Single and paired changes in a minibinder against a bacterial transferase hexapeptide repeat protein

The binder covered a broad surface of loops and short strands on a bacterial transferase hexapeptide repeat protein, where aromatic and aliphatic side chains lay among many asparagines. The starting design was a helical minibinder of 64 residues that met this surface mainly through its second and third helices. Nothing was measured: all structures and outcomes came from computational prediction.

Target sequence: MEEIRIDLTKQSPEEIQKAKDLEILIFKYNHAMPFTTEYNELMQKLFEGKLGKNSVVKAPVSGTRFSNVTIGDNVYVNSGCLIMGGGGITIDDNTMIAANVQLISNNHDLKQRQIITCKPVHIKKNAWIGAGATILPGVTIGENSVVGAGSVVTKNVEDNVVVAGNPAKIIKRIEN

Starting binder: SKLTIEELYELAIKGELTIEQLQQFNKLTMKKINELMEEGDAEGFDEFVERVIEEGLIKFAENN

Each candidate was made from the current lead, initially the starting design, and compared with it. All changes refer to the binder.

(1) T29E, in helix 2, was predicted to be very harmful. Threonine had rested against target M96, whereas with glutamate the binder could not be placed reliably. A longer, charged side chain probably suited this nonpolar neighbour poorly.

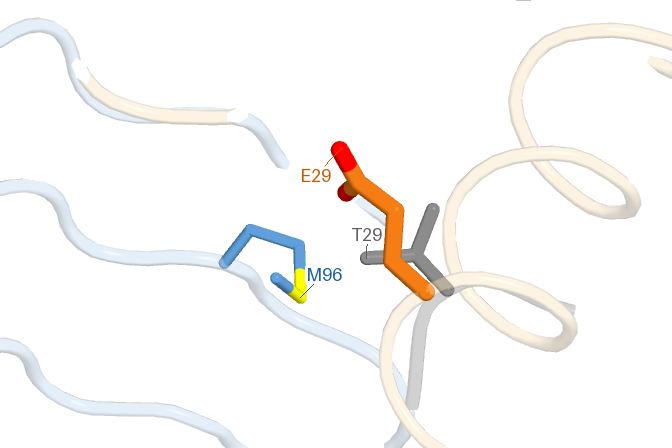
T29E beside target M96, with the old side chain in gray, the new one in orange and target residues in blue. Each close-up shows one of several predicted models, with close polar atoms joined by dashes; the text counts only contacts that most of the models share.

(2) V49L, in helix 3, was also predicted to do great harm. Valine had lain against the ring of target Y76, and leucine left the binding geometry uncertain. Since both are hydrophobic, the extra length or different branching was the likely problem.

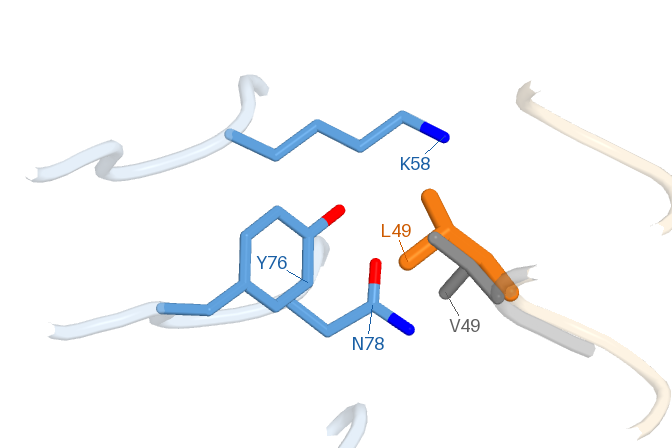
V49L with target K58, Y76 and N78.

(3) The prediction for N34E, in helix 2, was harmful. Glutamate still touched target N54 but lost the hydrogen bond that asparagine had made to its backbone. An amide can donate such a bond and a carboxylate cannot, which may explain the decline.

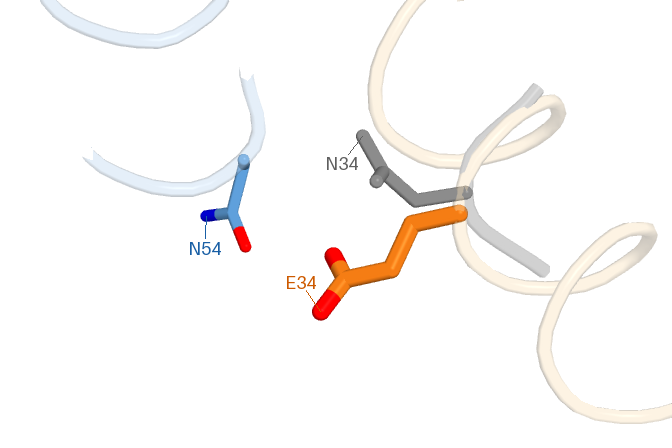
N34E next to target N54.

(4) Together, I19H and Q23T in helix 2 were predicted to be strongly harmful. Isoleucine had contacted target N144, N160, I174 and E175, while glutamine had touched target N126 and hydrogen-bonded to N144. No dependable complex emerged. Either the polar ring at 19 or the shorter reach at 23 could have been responsible.

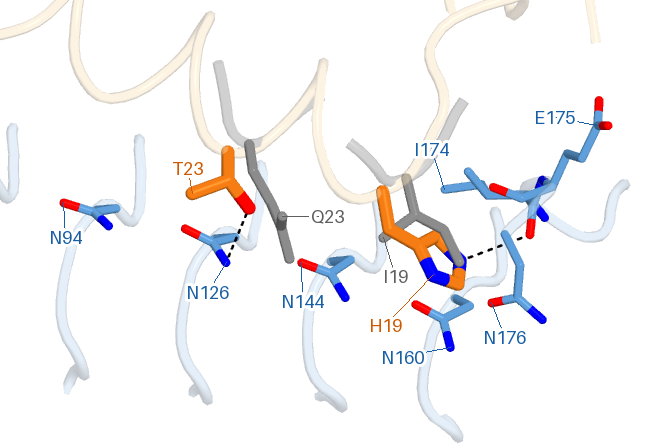
I19H and Q23T among target N126, N144, N160, I174 and E175.

(5) I19V was predicted to be helpful and became the current lead. Valine gave up packing against target E175 but kept the backbone hydrogen bond to it, along with contacts to target N144, N160 and I174. Binder L22 gained target W128, and binder L57 gained target I129. The smaller branched side chain may have let the helices settle closer.

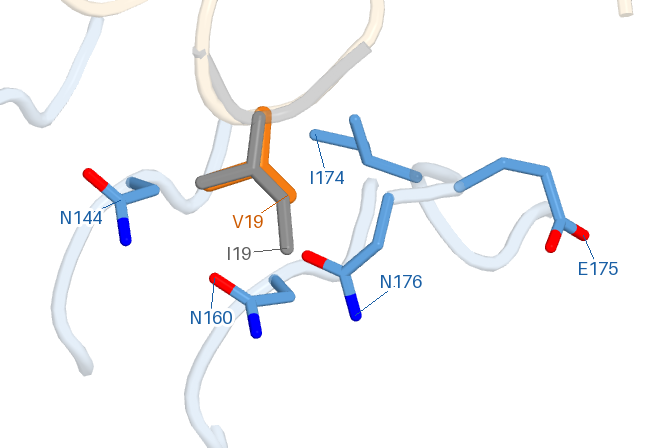
I19V with target N144, N160, I174 and E175.

(6) N26L in helix 2, combined with E54F in helix 3, was predicted to be very harmful. Asparagine had hydrogen-bonded to the target backbone at N94, N126 and A127, and glutamate to target N78 and the backbone of A99. Leucine instead lay against target M96, N126 and W128, and phenylalanine against target A99 and A131. Nonpolar contact apparently did not make up for the lost bonds, although the changes could not be judged separately.

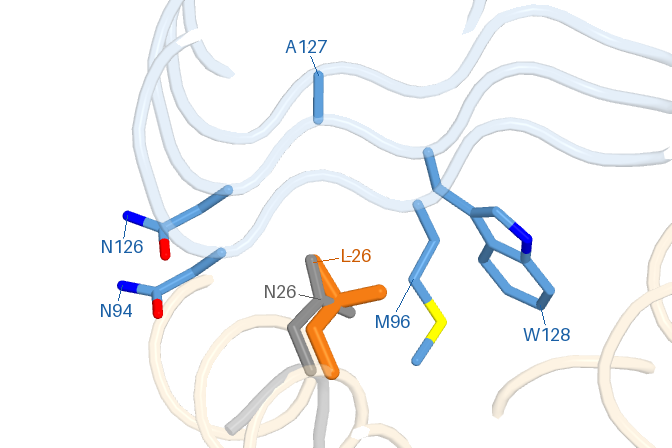
N26L near target N94, M96, N126, A127 and W128.

(7) L17I, in the loop before helix 2, proved harmful in the prediction. Leucine had only grazed target I174, and isoleucine grazed I174 and E175. Elsewhere, binder L22 and I53 lost interactions with target W128, and binder F60 lost target I174. The effect was therefore probably indirect, perhaps through the shape of the loop.

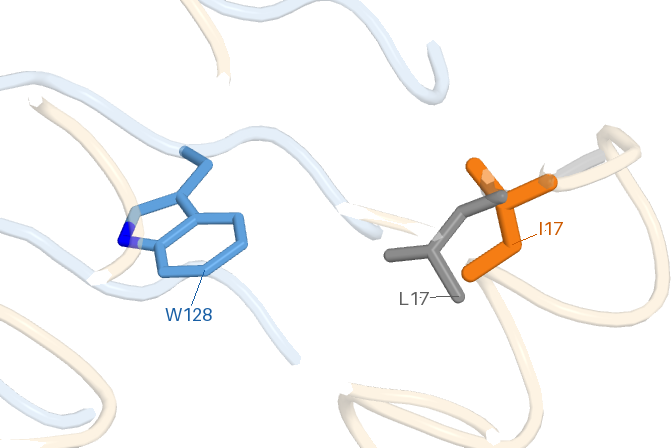
L17I with target W128.

(8) Shortening a helix 3 side chain with I53V was predicted to be helpful, and the change joined I19V in the current lead. Valine exchanged contact with target Y76 for M96, keeping target A98 and the backbone hydrogen bond to W128. Binder F60 also came against target K172. A compact hydrophobic group seemed to fit this central position better.

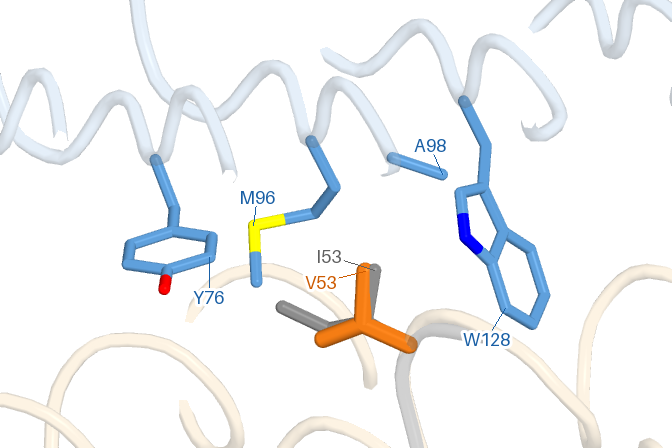
I53V among target Y76, M96, A98 and W128.

(9) For I33V, in helix 2, the predicted effect was very harmful. Both residues touched target Y76, and the only contact lost was between binder M30 and target V56. These small differences did not explain so large an effect.

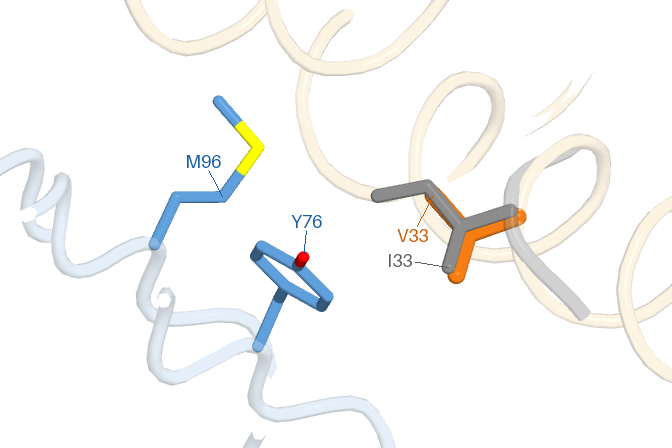
I33V beside target Y76 and M96.

(10) E54D was predicted to be highly harmful. Aspartate kept the hydrogen bonds to target N78 and the A99 backbone but no longer packed against A98 or A99, and binder V53 lost target M96. With charge unchanged, glutamate's extra methylene probably mattered, both for packing and for spacing helix 3 from the target.

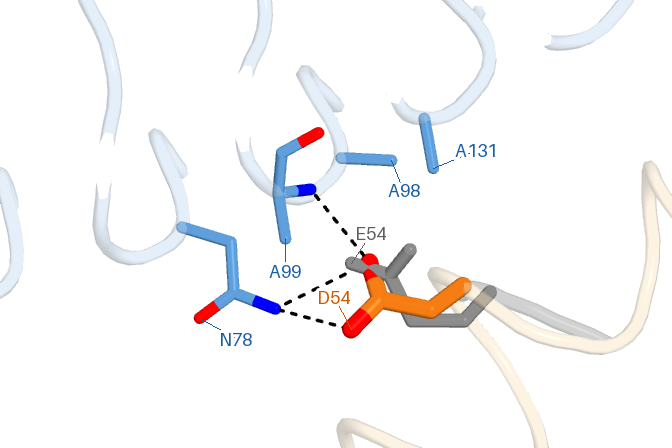
E54D with target N78, A98, A99 and A131.

(11) L36A, in helix 2, came out as very harmful in the prediction. Leucine had only brushed target F35, and alanine made no lasting contact. Binder N26 lost its bond to the target A127 backbone, and binder E54 its packing against target A99. Leucine may have supported the binder's own fold.

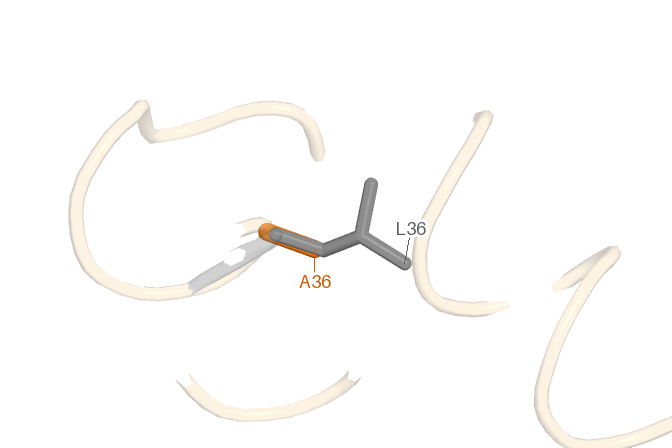
L36A, with no target residue near enough to be drawn.

(12) L57Y, in helix 3, was predicted to be harmful. Leucine had nestled among target W128, I129, G130, V146 and G148. Tyrosine retained only W128 and G130 while reaching M96, and binder F60 lost its hold on target K172. The ring was probably too large for this shallow site.

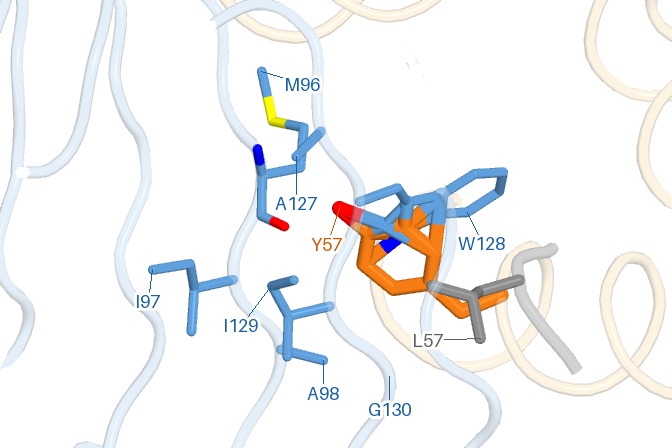
L57Y near target M96, W128, I129 and G130.

(13) Pairing F45T with F60L, both in helix 3, was predicted to cause severe harm. Binder F45 had covered target F35, K58 and Y76, whereas threonine made no persistent contact. Binder F60 had contacted target W128, V146, K172 and I174, whereas leucine only skimmed V146 and V162. Reduced aromatic surface was a plausible cause, but neither change was isolated.

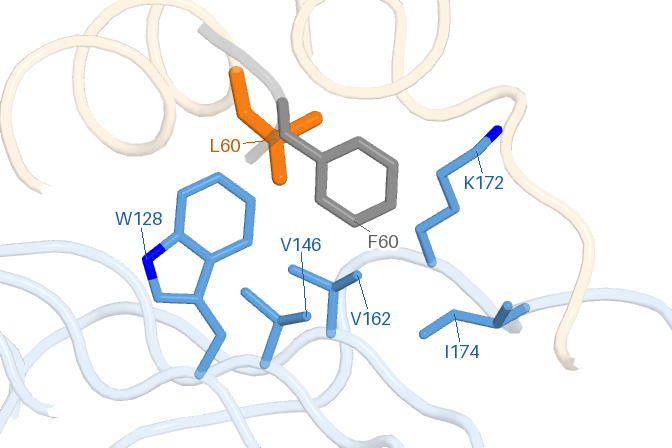
F60L with target W128, V146, V162, K172 and I174.

(14) M30F, in helix 2, was very harmful by prediction. Methionine had lain along target V56, N74, V75 and Y76, and with phenylalanine no reliable arrangement was found. A rigid ring presumably could not follow the surface as the flexible chain had.

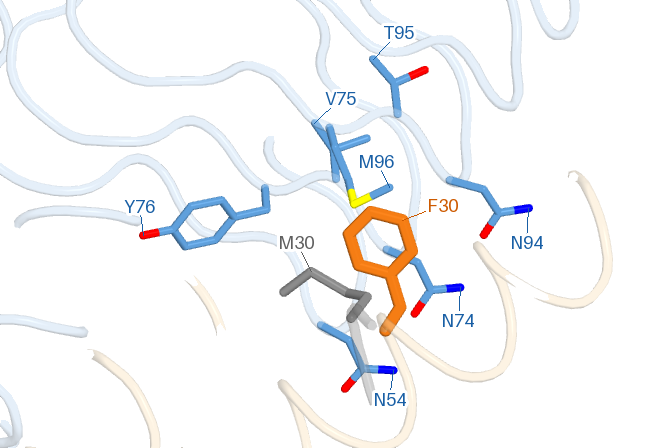
M30F beside target N74, V75 and Y76.

(15) M37Y in helix 2 and F60Y in helix 3 were jointly predicted to be harmful. Position 37 left target V56 for F35 and N40, hydrogen-bonding to N40 and the F35 backbone. Position 60 kept target W128 and V146 and gained V162, but lost I174 and K172, including the backbone bond to K172. The new bonds did not secure an improvement, and either tyrosine could have carried the cost.

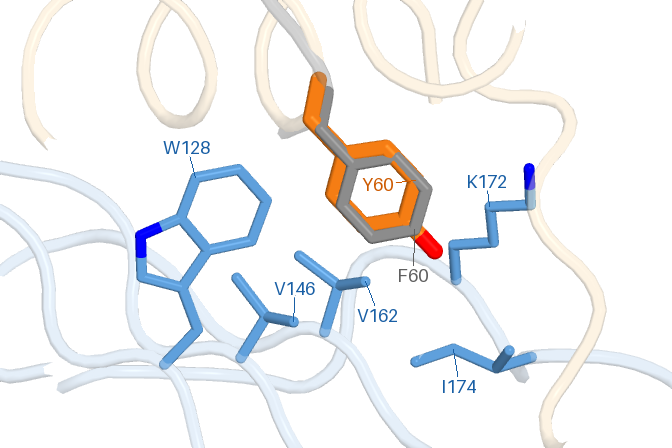
F60Y among target W128, V146, V162, K172 and I174.

(16) A61V at the end of helix 3, with N64S in the terminal loop, was predicted to be helpful, and both entered the current lead. Alanine had only grazed target G148, V162 and I171, whereas valine sat against G148 and V162. Serine made firmer contact with target K172 than asparagine had, although binder F60 lost that residue. Closer packing at this end may have outweighed the loss, but the credit could not be divided.

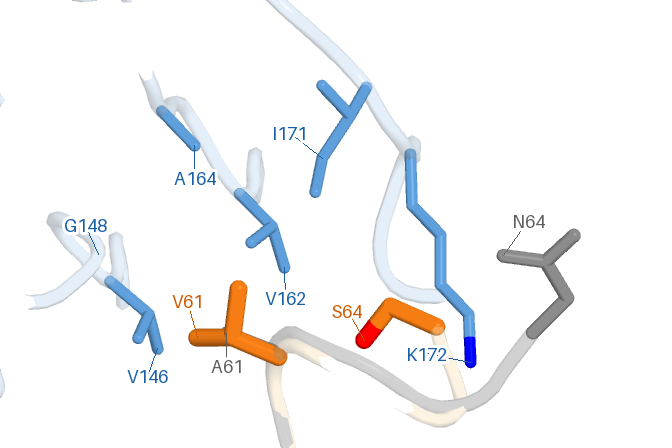
A61V and N64S with target G148, V162, I171 and K172.

(17) The combination of V53S and S64Q was predicted to be harmful. Serine 53 kept the backbone bond to target W128 but lost valine's contacts with target M96 and A98. Glutamine 64 retained target K172 and added V162, while binder G15 lost its backbone bond to K172. Lost hydrophobic packing at 53 was a plausible cause, though the glutamine may have contributed.

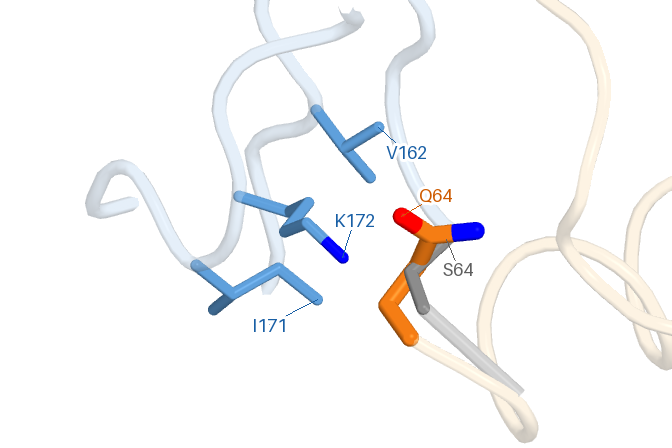
S64Q near target V162, I171 and K172.

(18) K27A in helix 2 with A42L in helix 3 was predicted to be harmless, leaving the design about level, and was not carried forward. Position 27 lost its contact with target N94. Leucine 42 touched target F35 as alanine had, and binder M37 also reached F35. Either both changes mattered little or their effects cancelled.

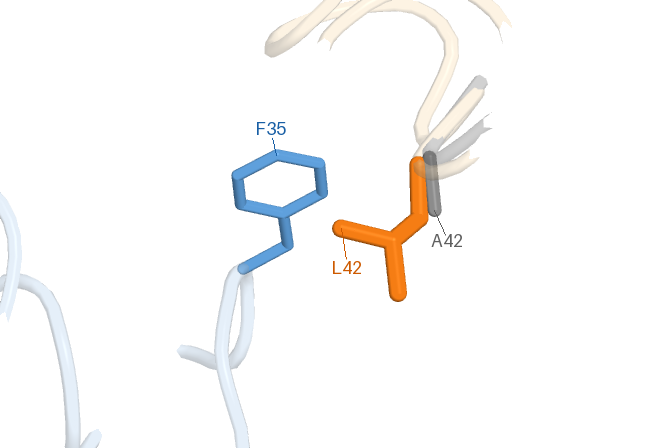
A42L beside target F35.

The best design was candidate 16, carrying I19V, I53V, A61V and N64S. It was predicted to be far better than the start, with a confidently modelled interface.

Final binder: SKLTIEELYELAIKGELTVEQLQQFNKLTMKKINELMEEGDAEGFDEFVERVVEEGLIKFVENS

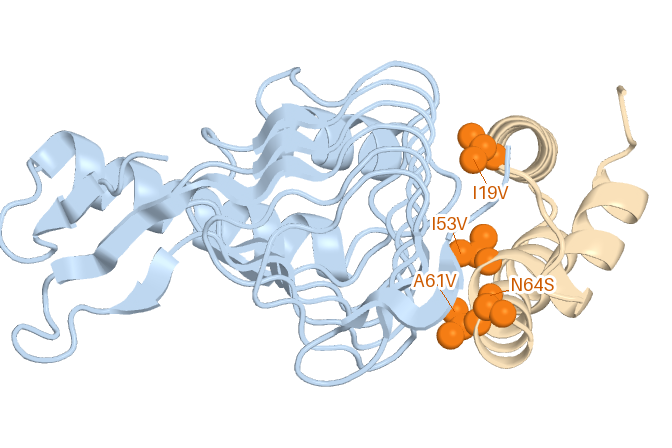
The whole final complex, with the target in pale blue, the binder in pale orange and side chains that differ from the start as orange spheres.

For this target, the predictions favored closely sized nonpolar side chains. Valine was preferred to isoleucine at binder 19, near target I174, and at binder 53, over target M96 and A98. Around target Y76, the favored binder residues were flexible M30, I33 and V49, and even conservative replacements were costly. Binder L57 suited the patch from target W128 to G148, and uncharged T29 suited target M96. Paired changes supported, less directly, phenylalanines at binder 45 and 60, and valine at 61 together with serine at 64.

The predictions also favored polar side chains able to reach the target's backbone and asparagines: binder N34 at target N54, full-length E54 at target N78 and A99, and, on paired evidence, Q23 at target N144 and N26 at target N94, N126 and A127. They argued against rings at binder 30 and 57, acids at 29 and 34, and shortening at 33 or 54. Binder L17 and L36 were best retained despite having little direct contact with the target.